A tryptophan in a loop near the end of the chain formed part of the site studied here, on a Knr4/Smi1-like domain-containing protein from Tenacibaculum. The binder was a nanobody, with residues numbered sequentially along the chain and not by an antibody scheme. All structures and binding effects described here were computed, and none was measured.

Target: MEKLKHLIKVITKDSNCEVFKPNTEISIDRKIPDDLDLFFKLTNGIRLFQNESFGIEIIGKEDFISTNKYLYPKDDIIWEELEGDITNEWFLIAKNPELAQYVSIDLTQQNFGKCYDSYLSTHGEEGMSEIVAHNFTELLWSLYHSKGKGDTWFWNKNDFKKIGDAFD

Starting nanobody: QVQLVESGGGLVQPGGSLRLSCAASGFTVSDYLMYWVRQAPGKGPEWLSHMGPSGKRIKYTDSVKGRFTISRDNAKNTLYLQMNSLKPDDTAVYYCVAEDPDRPGLFYWGQGTQVTVSS

Structure prediction before any mutation:
């Protein structure tokens, strides 16, 4: 918790980033990890390195929904095939829609707080849903220290410790 | 060598149907991200549909949703596009496109097949 508070203070002073003020008008109607709950008490999202090639937005409360619903809002037929699917418990936490690149946070009891690569074309696919952080604080730390200088991803995949796949 | 060969295009009347095929070689279609893309005369490419490796995550652009169906036959290593209720605006060259999930943003294109919808 203190690591997250310190990191937010550092990011707030970075002229290449923008930390949005907290939104008290929206409440999250489910249990979330303690560090993410603190994050939403201190901010309503962060723009990281918007002027860099691979800048990324950490979402505010208004976009904190299932990544499935965020990516496929117009595809009701797909929702019938996803009924009861475990990936419905994966919520959007970071995005760069221009590069179709997204990150999810897992709200299942078993994997609570793990963060996954949710690139549009591979989101929810077994073997292609790489774990990119053990928790939100670690994710934010890694994204900030990438400085928006990734390669074909909004971070360099070699900058993150490989942990495994969401389905392992 | 990754190769994609489209077939099944042709001339069809409005309201008709066609089924496009894309024979793939040099890779397994269920390991790749598969797409159908079309390009009408004087226009940029339009990405119509994609299918993820599992075959369960399928997306369509609004202009074809409900009319076009992407599918595949893994035993034949072949991707399909079933096109129903065809309109003159569907006249285009249709391309099968593959993306290696380990190299996102790198696309392999077929040669294309012409679809012409005219009375």

Each mutant was built on the best design so far, called the template, and compared with it.

The first mutant was Leu33Phe + Pro53Val + Leu106Glu. In the binder, Leu33 of CDR1 had rested on target Ser121 and Thr122, Pro53 of CDR2 on target Glu125 and Met128, and Leu106 of CDR3 had no stable partner. The combination was predicted to disfavor binding. No reliable pose emerged, so the cause could not be traced.

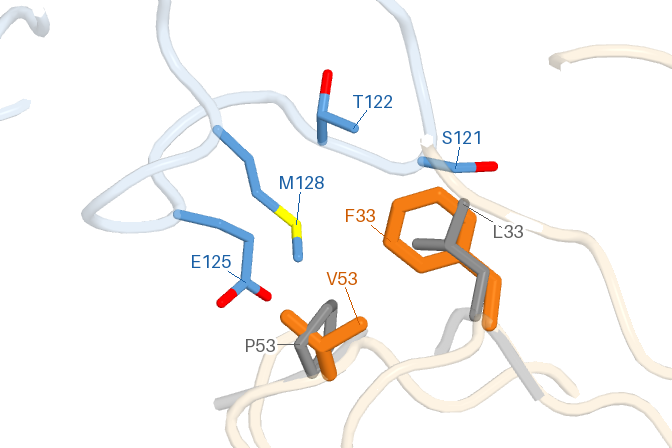
Leu33Phe and Pro53Val near target Ser121, Thr122, Glu125 and Met128, with old side chains gray, new ones orange and target residues blue. Throughout, dashed lines are the polar contacts of just the one model drawn; the text follows the consensus of the predictions, so the two can differ.

Gly105Met placed a long side chain in CDR3, where glycine had only grazed target Tyr119. Swapped into the template, it left predicted binding about the same and was not kept. Methionine lay against target Tyr119 and Trp155, but framework Lys65 lost its salt bridge to target Asp75, perhaps cancelling the gain.

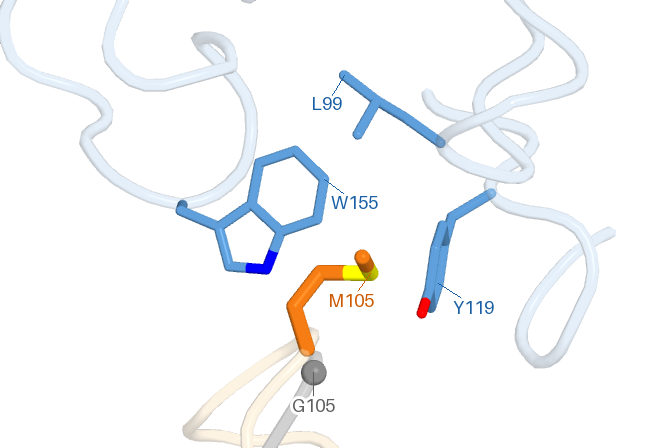
Gly105Met near target Leu99, Tyr119 and Trp155.

The binder was next altered by Leu33Ile + Arg57Lys + Glu99Arg. Besides Leu33, this replaced CDR2 Arg57, which hydrogen-bonded to target Asn68, Thr87 and the His123 backbone while lying on His123 and Gly124, and CDR3 Glu99, which bonded to target Tyr119. The modelled grip loosened, and the pose was uncertain. Lysine lacks arginine's flat, multi-donor tip, though the charge reversal at 99 could equally have been responsible.

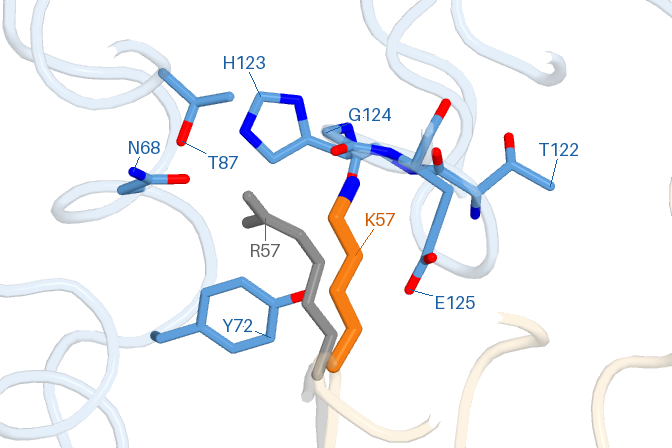
Arg57Lys, laid onto the template's pose, near target Asn68, Thr87, His123 and Gly124.

Tyr35Asn + Arg57Ser + Pro101Phe changed all three CDRs. Tyr35 had hydrogen-bonded to target Ser121, Arg57 held its polar network, and Pro101 touched target Met128. The set was predicted to disfavor binding strongly, with no dependable pose. The shorter asparagine and serine probably could not reach the old partners.

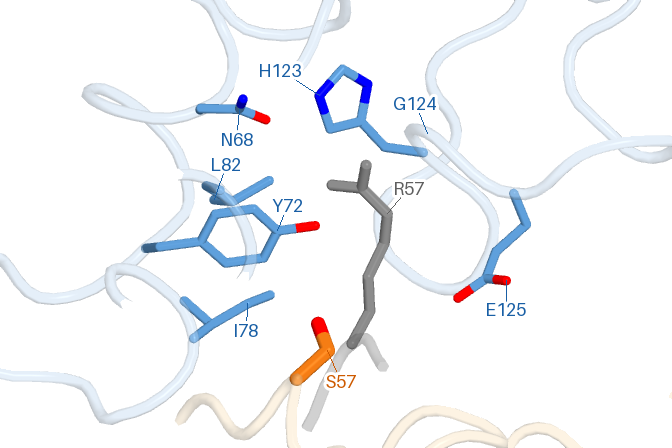
Arg57Ser near target Asn68, Tyr72, His123 and Gly124.

Arg57Leu + Lys59Arg + Gly105Asp involved Arg57 and Gly105 again, along with CDR2 Lys59, which bonded to the backbone of target Leu71 and leaned on Tyr72. These changes impaired computed binding and left the placement unresolved. Leucine cannot form side-chain hydrogen bonds, which may have contributed.

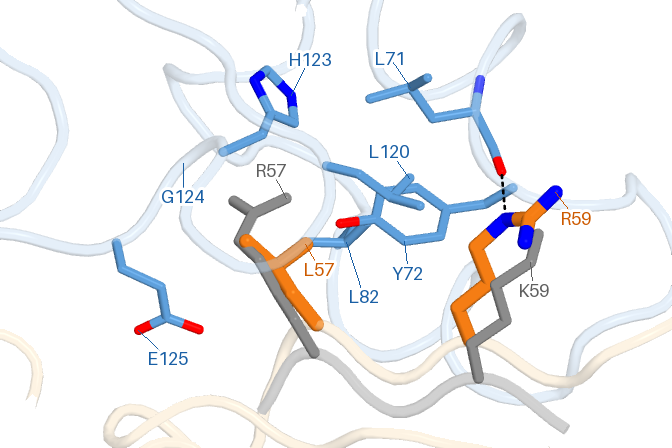
Arg57Leu and Lys59Arg near target Leu71, Tyr72, His123 and Gly124.

Leu33Phe + Pro53Val + Glu99Asp revisited the binder residues facing target Ser121 and Thr122, Glu125 and Met128, and Tyr119, respectively. The predicted grip tightened, and this mutant became the template. Phe33 lay on target Leu120 and Ser121, Val53 retained Met128, and Asp99 bonded to both Tyr119 and Ser121. Binder His50 gained a hydrogen bond and packing with target Tyr72, while binder Tyr35 lost its bond to Ser121. The shorter acid may have fitted the two hydroxyls better, but no substitution was tested alone.

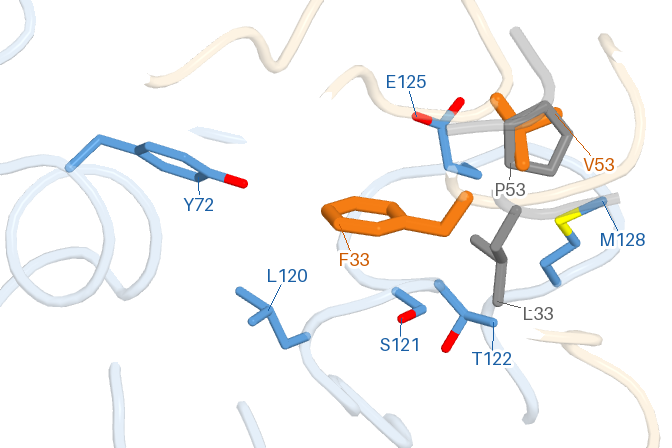
Leu33Phe and Pro53Val near target Leu120, Ser121, Glu125 and Met128.

Arg57Gln + Asp99Glu + Pro101Phe followed. Arg57 now lay against target Tyr72, Ile78, His123 and Gly124 and still bonded to Asn68 and Thr87; Asp99 held Tyr119 and Ser121, and Pro101 met Met128. The trio was predicted to disfavor binding heavily, and no trustworthy pose was found. Both mutants carrying Phe101 had fared very poorly, but both had also lost Arg57.

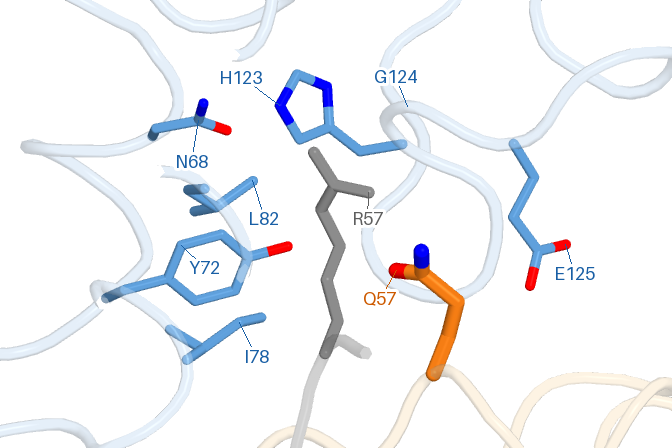
Arg57Gln near target Asn68, Tyr72, Ile78 and His123.

In Val53Asp + Ile58Leu + Pro101Val, the first and last of the old residues had touched target Met128, while CDR2 Ile58 brushed target Asp75, Ile78 and Glu81. The changes severely impaired modelled binding, without a settled pose. An aspartate beside target Met128 and the acidic Glu125 was a plausible liability, as was losing proline's restraint on CDR3.

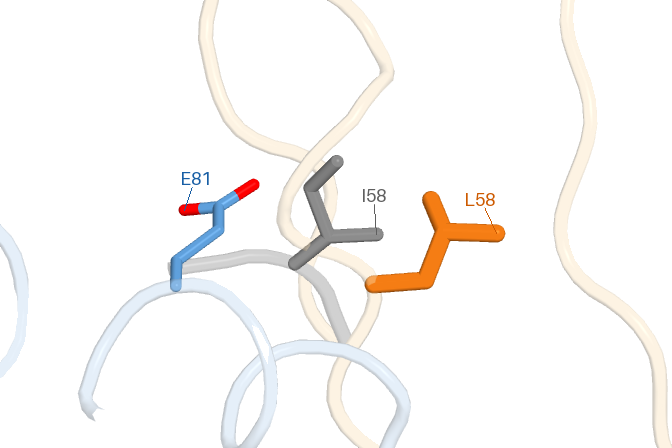
Ile58Leu near target Glu81.

Arg57Tyr + Gly105Met + Leu106Glu replaced the arginine bonded to target Asn68 and Thr87, the glycine skimming Tyr119 and a leucine with no steady contact. The computed grip tightened, and all three were carried forward. Tyr57 preserved both hydrogen bonds and the packing, and also reached target Leu82. Met105 bonded through its backbone to target Tyr119, while Glu106 found no partner. In CDR2, Val53 gained a backbone bond to target Glu125, and Lys56 engaged target Leu82 and the Gly124 backbone. Tyrosine's ring and hydroxyl seemed well matched to this partly greasy, partly polar pocket.

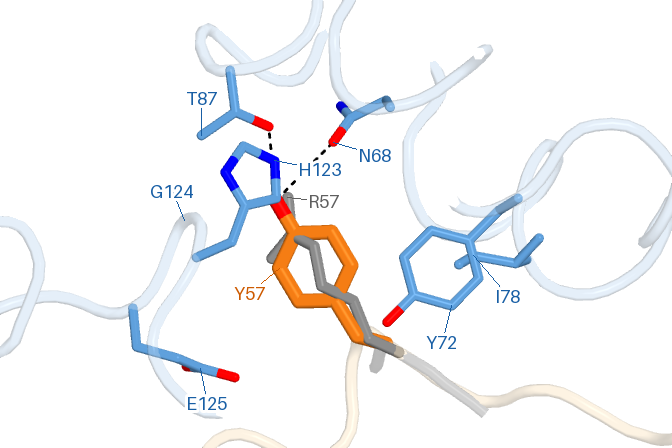
Arg57Tyr near target Asn68, Tyr72, Ile78, Thr87 and His123.

Asp31Lys + Val53Ile + Tyr57Arg altered CDR1 Asp31, at the fringe of target Met128, Val53, which met Glu125 and Met128, and Tyr57 in its pocket. The combination was predicted to disfavor binding greatly. Lys31 made no lasting contact, and Ile53 kept valine's partners. Arg57 retained the hydrogen bonds but missed target Ile78 and Leu82, and binder Lys56 lost target Leu82, Gly124 and a salt bridge to Asp85, suggesting that this part of CDR2 was less well seated.

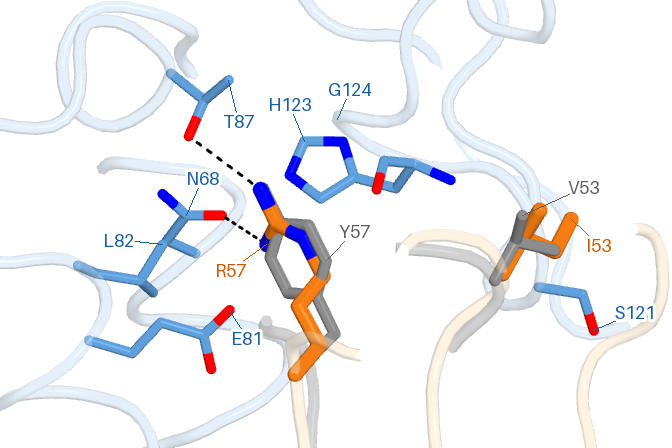
Tyr57Arg and Val53Ile, with target Asn68, Leu82, Thr87, Ser121 and His123.

Tyr57Arg was then made alone, removing the ring that lay against target Tyr72, Ile78, Leu82, His123 and Gly124. The swap impaired predicted binding. Arginine still bonded to target Asn68 and Thr87 and added the His123 backbone, yet it lost Tyr72 and Leu82, and binder Lys56 again let go of Leu82 and Gly124. This isolated tyrosine's advantage, which probably came from packing and from supporting its neighbor, since an extra hydrogen bond did not compensate.

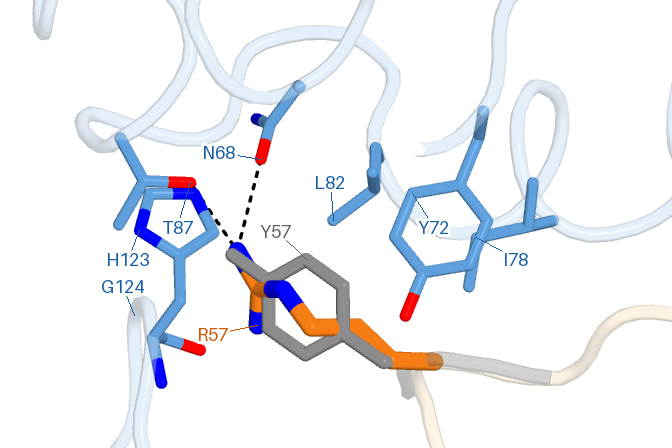
Tyr57Arg near target Asn68, Tyr72, Ile78, Leu82 and Thr87.

Val53Pro + Tyr57Arg + Asp100Ser changed the valine on target Glu125 and Met128, the pocket tyrosine and a CDR3 aspartate without a stable partner. The modelled grip loosened sharply, and no clear pose remained. Proline has no backbone NH to offer target Glu125, which may have compounded the loss of tyrosine.

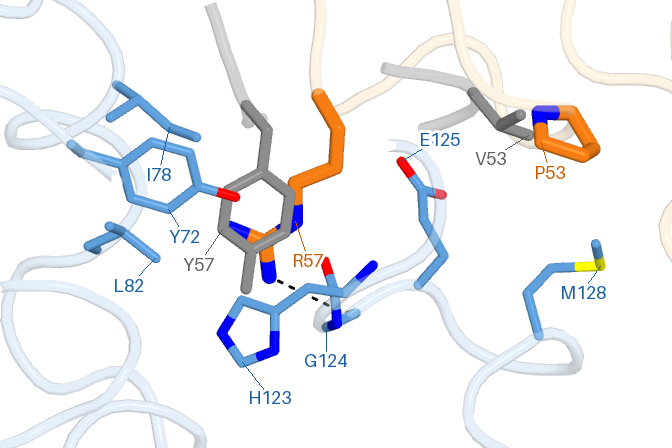
Tyr57Arg and Val53Pro near target Tyr72, Leu82, Glu125 and Met128.

Met105Phe replaced a residue whose backbone bonded to target Tyr119. This CDR3 substitution was predicted to disfavor binding. Phenylalanine settled on target Leu99 and the backbone bond disappeared, perhaps because the rigid ring shifted the loop.

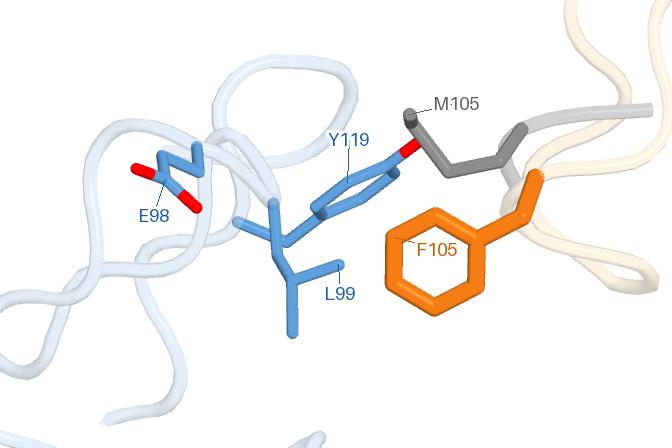
Met105Phe near target Glu98, Leu99 and Tyr119.

Phe33Glu + Val53Ile + Tyr57Lys took out the ring on target Leu120 and Ser121, the valine by Glu125 and Met128, and the ring in the Asn68 pocket. Computed binding was badly impaired and the pose doubtful. Trading two aromatic contacts for charged side chains was the likely cost.

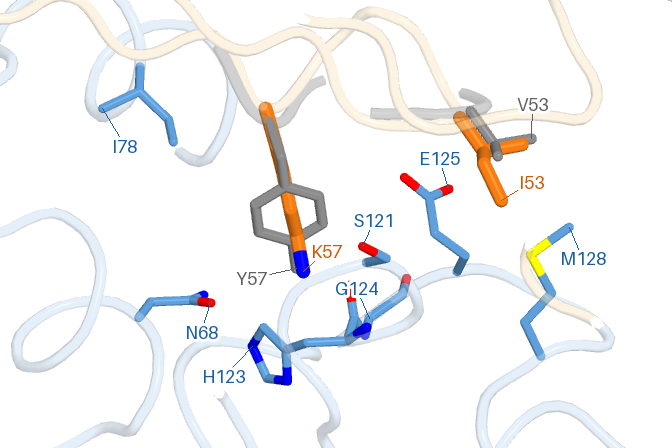
Tyr57Lys and Val53Ile, laid onto the template's pose, near target Asn68, Ile78, Glu125 and Met128.

The binder was then altered by Tyr35Gln, at a residue now only lightly touching target Leu120 and Ser121. Its predicted grip loosened. Glutamine made no steady contact. So small a contact change hardly explained the result, though the ring may have supported neighboring binder residues.

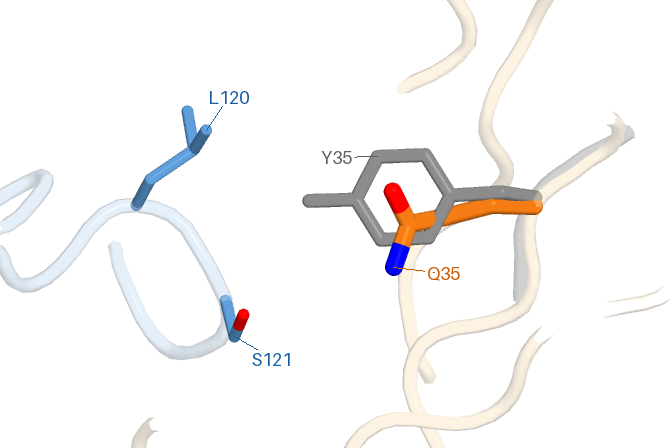
Tyr35Gln near target Leu120 and Ser121.

In Gly52Glu + Ser54Gly + Met105Gly, CDR2 Gly52 had sat just within reach of target Glu125, Ser54 had bonded to it by backbone and side chain, and Met105 had bonded to Tyr119. The set was predicted to disfavor binding strongly and gave no credible pose. Placing an acid beside target Glu125 while removing its hydroxyl partner probably contributed.

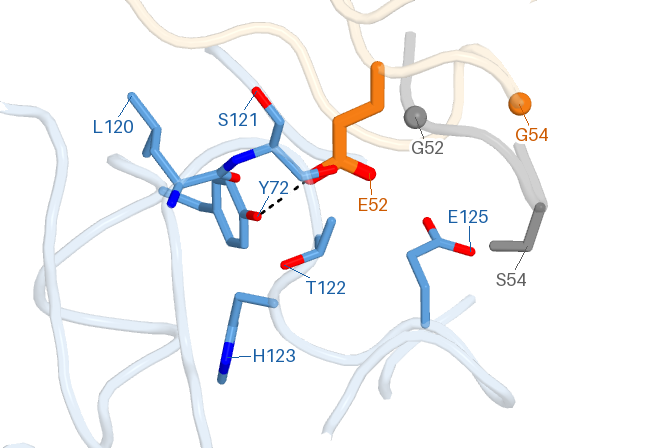
Gly52Glu and Ser54Gly near target Ser121, His123 and Glu125.

Gly52Glu + Lys59Thr + Asp99Asn changed the same glycine, the lysine on target Leu71 and Tyr72, and the aspartate bonded to Tyr119 and Ser121. These swaps greatly impaired modelled binding, leaving the pose undetermined. Glu52 was again a suspect, though threonine is also much shorter than lysine and asparagine lacks aspartate's charge.

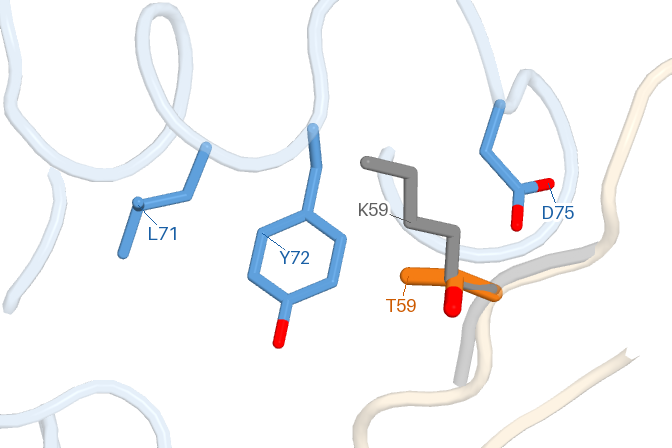
Lys59Thr, laid onto the template's pose, near target Leu71, Tyr72 and Asp75.

Met105Arg exchanged the methionine whose backbone held target Tyr119. The predicted grip tightened, and the substitution was kept. Arginine preserved that bond, lay along target Leu99 and Tyr119, and added a hydrogen bond to the Leu99 backbone, although framework Asp62 came close to the like-charged target Asp75. A flexible chain with a donor tip apparently did more here than methionine or phenylalanine.

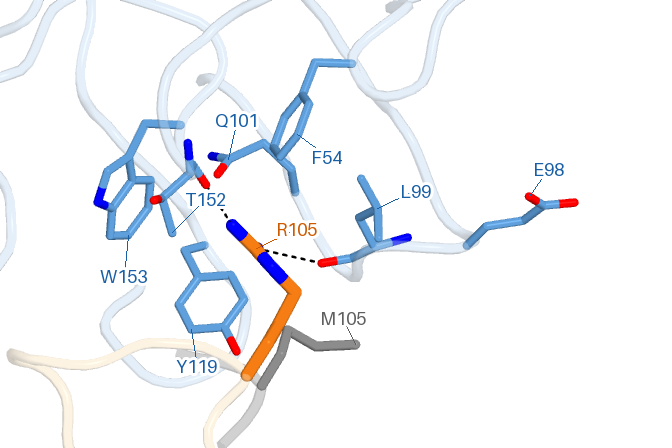
Met105Arg near target Leu99, Gln101, Tyr119 and Trp153.

This mutant was the best overall, carrying Leu33Phe + Pro53Val + Arg57Tyr + Glu99Asp + Gly105Arg + Leu106Glu. It was predicted to bind far better than the starting nanobody, with a confidently modelled interface.

Final nanobody: QVQLVESGGGLVQPGGSLRLSCAASGFTVSDYFMYWVRQAPGKGPEWLSHMGVSGKYIKYTDSVKGRFTISRDNAKNTLYLQMNSLKPDDTAVYYCVADDPDRPREFYWGQGTQVTVSS

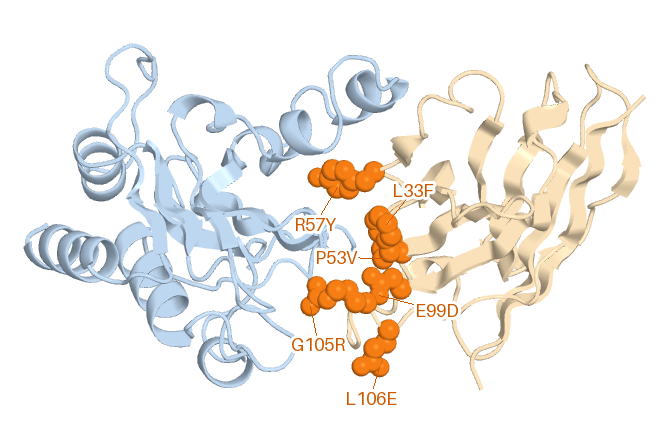
The final complex, with the target pale blue, the binder pale orange and side chains that differ from the start as orange spheres.

The predictions favored a binder that gripped the target's loop from Tyr119 to Met128, and the helices beside it, mainly through CDR2 and CDR3. The clearest preferences were tyrosine at binder position 57, to pack against target Tyr72 and Leu82 while bonding to Asn68 and Thr87, and arginine at 105, to join Leu99 and Tyr119. Phe33 on target Leu120, Val53 on Met128 and Asp99 between Tyr119 and Ser121 were favored only as a group, and Glu106 had no demonstrated role. The best model also kept Tyr35, His50 against target Tyr72, Ser54 bonded to Glu125, Pro101 on Met128, and lysines at 56, 59 and 65 facing target acids or backbone groups.

The predictions argued directly against arginine in place of Tyr57, phenylalanine at 105 and glutamine at 35. On the weaker evidence of combined substitutions, they also discouraged acids near target Glu125, a charge at 33, short or purely aliphatic side chains at 57, and replacing Pro101.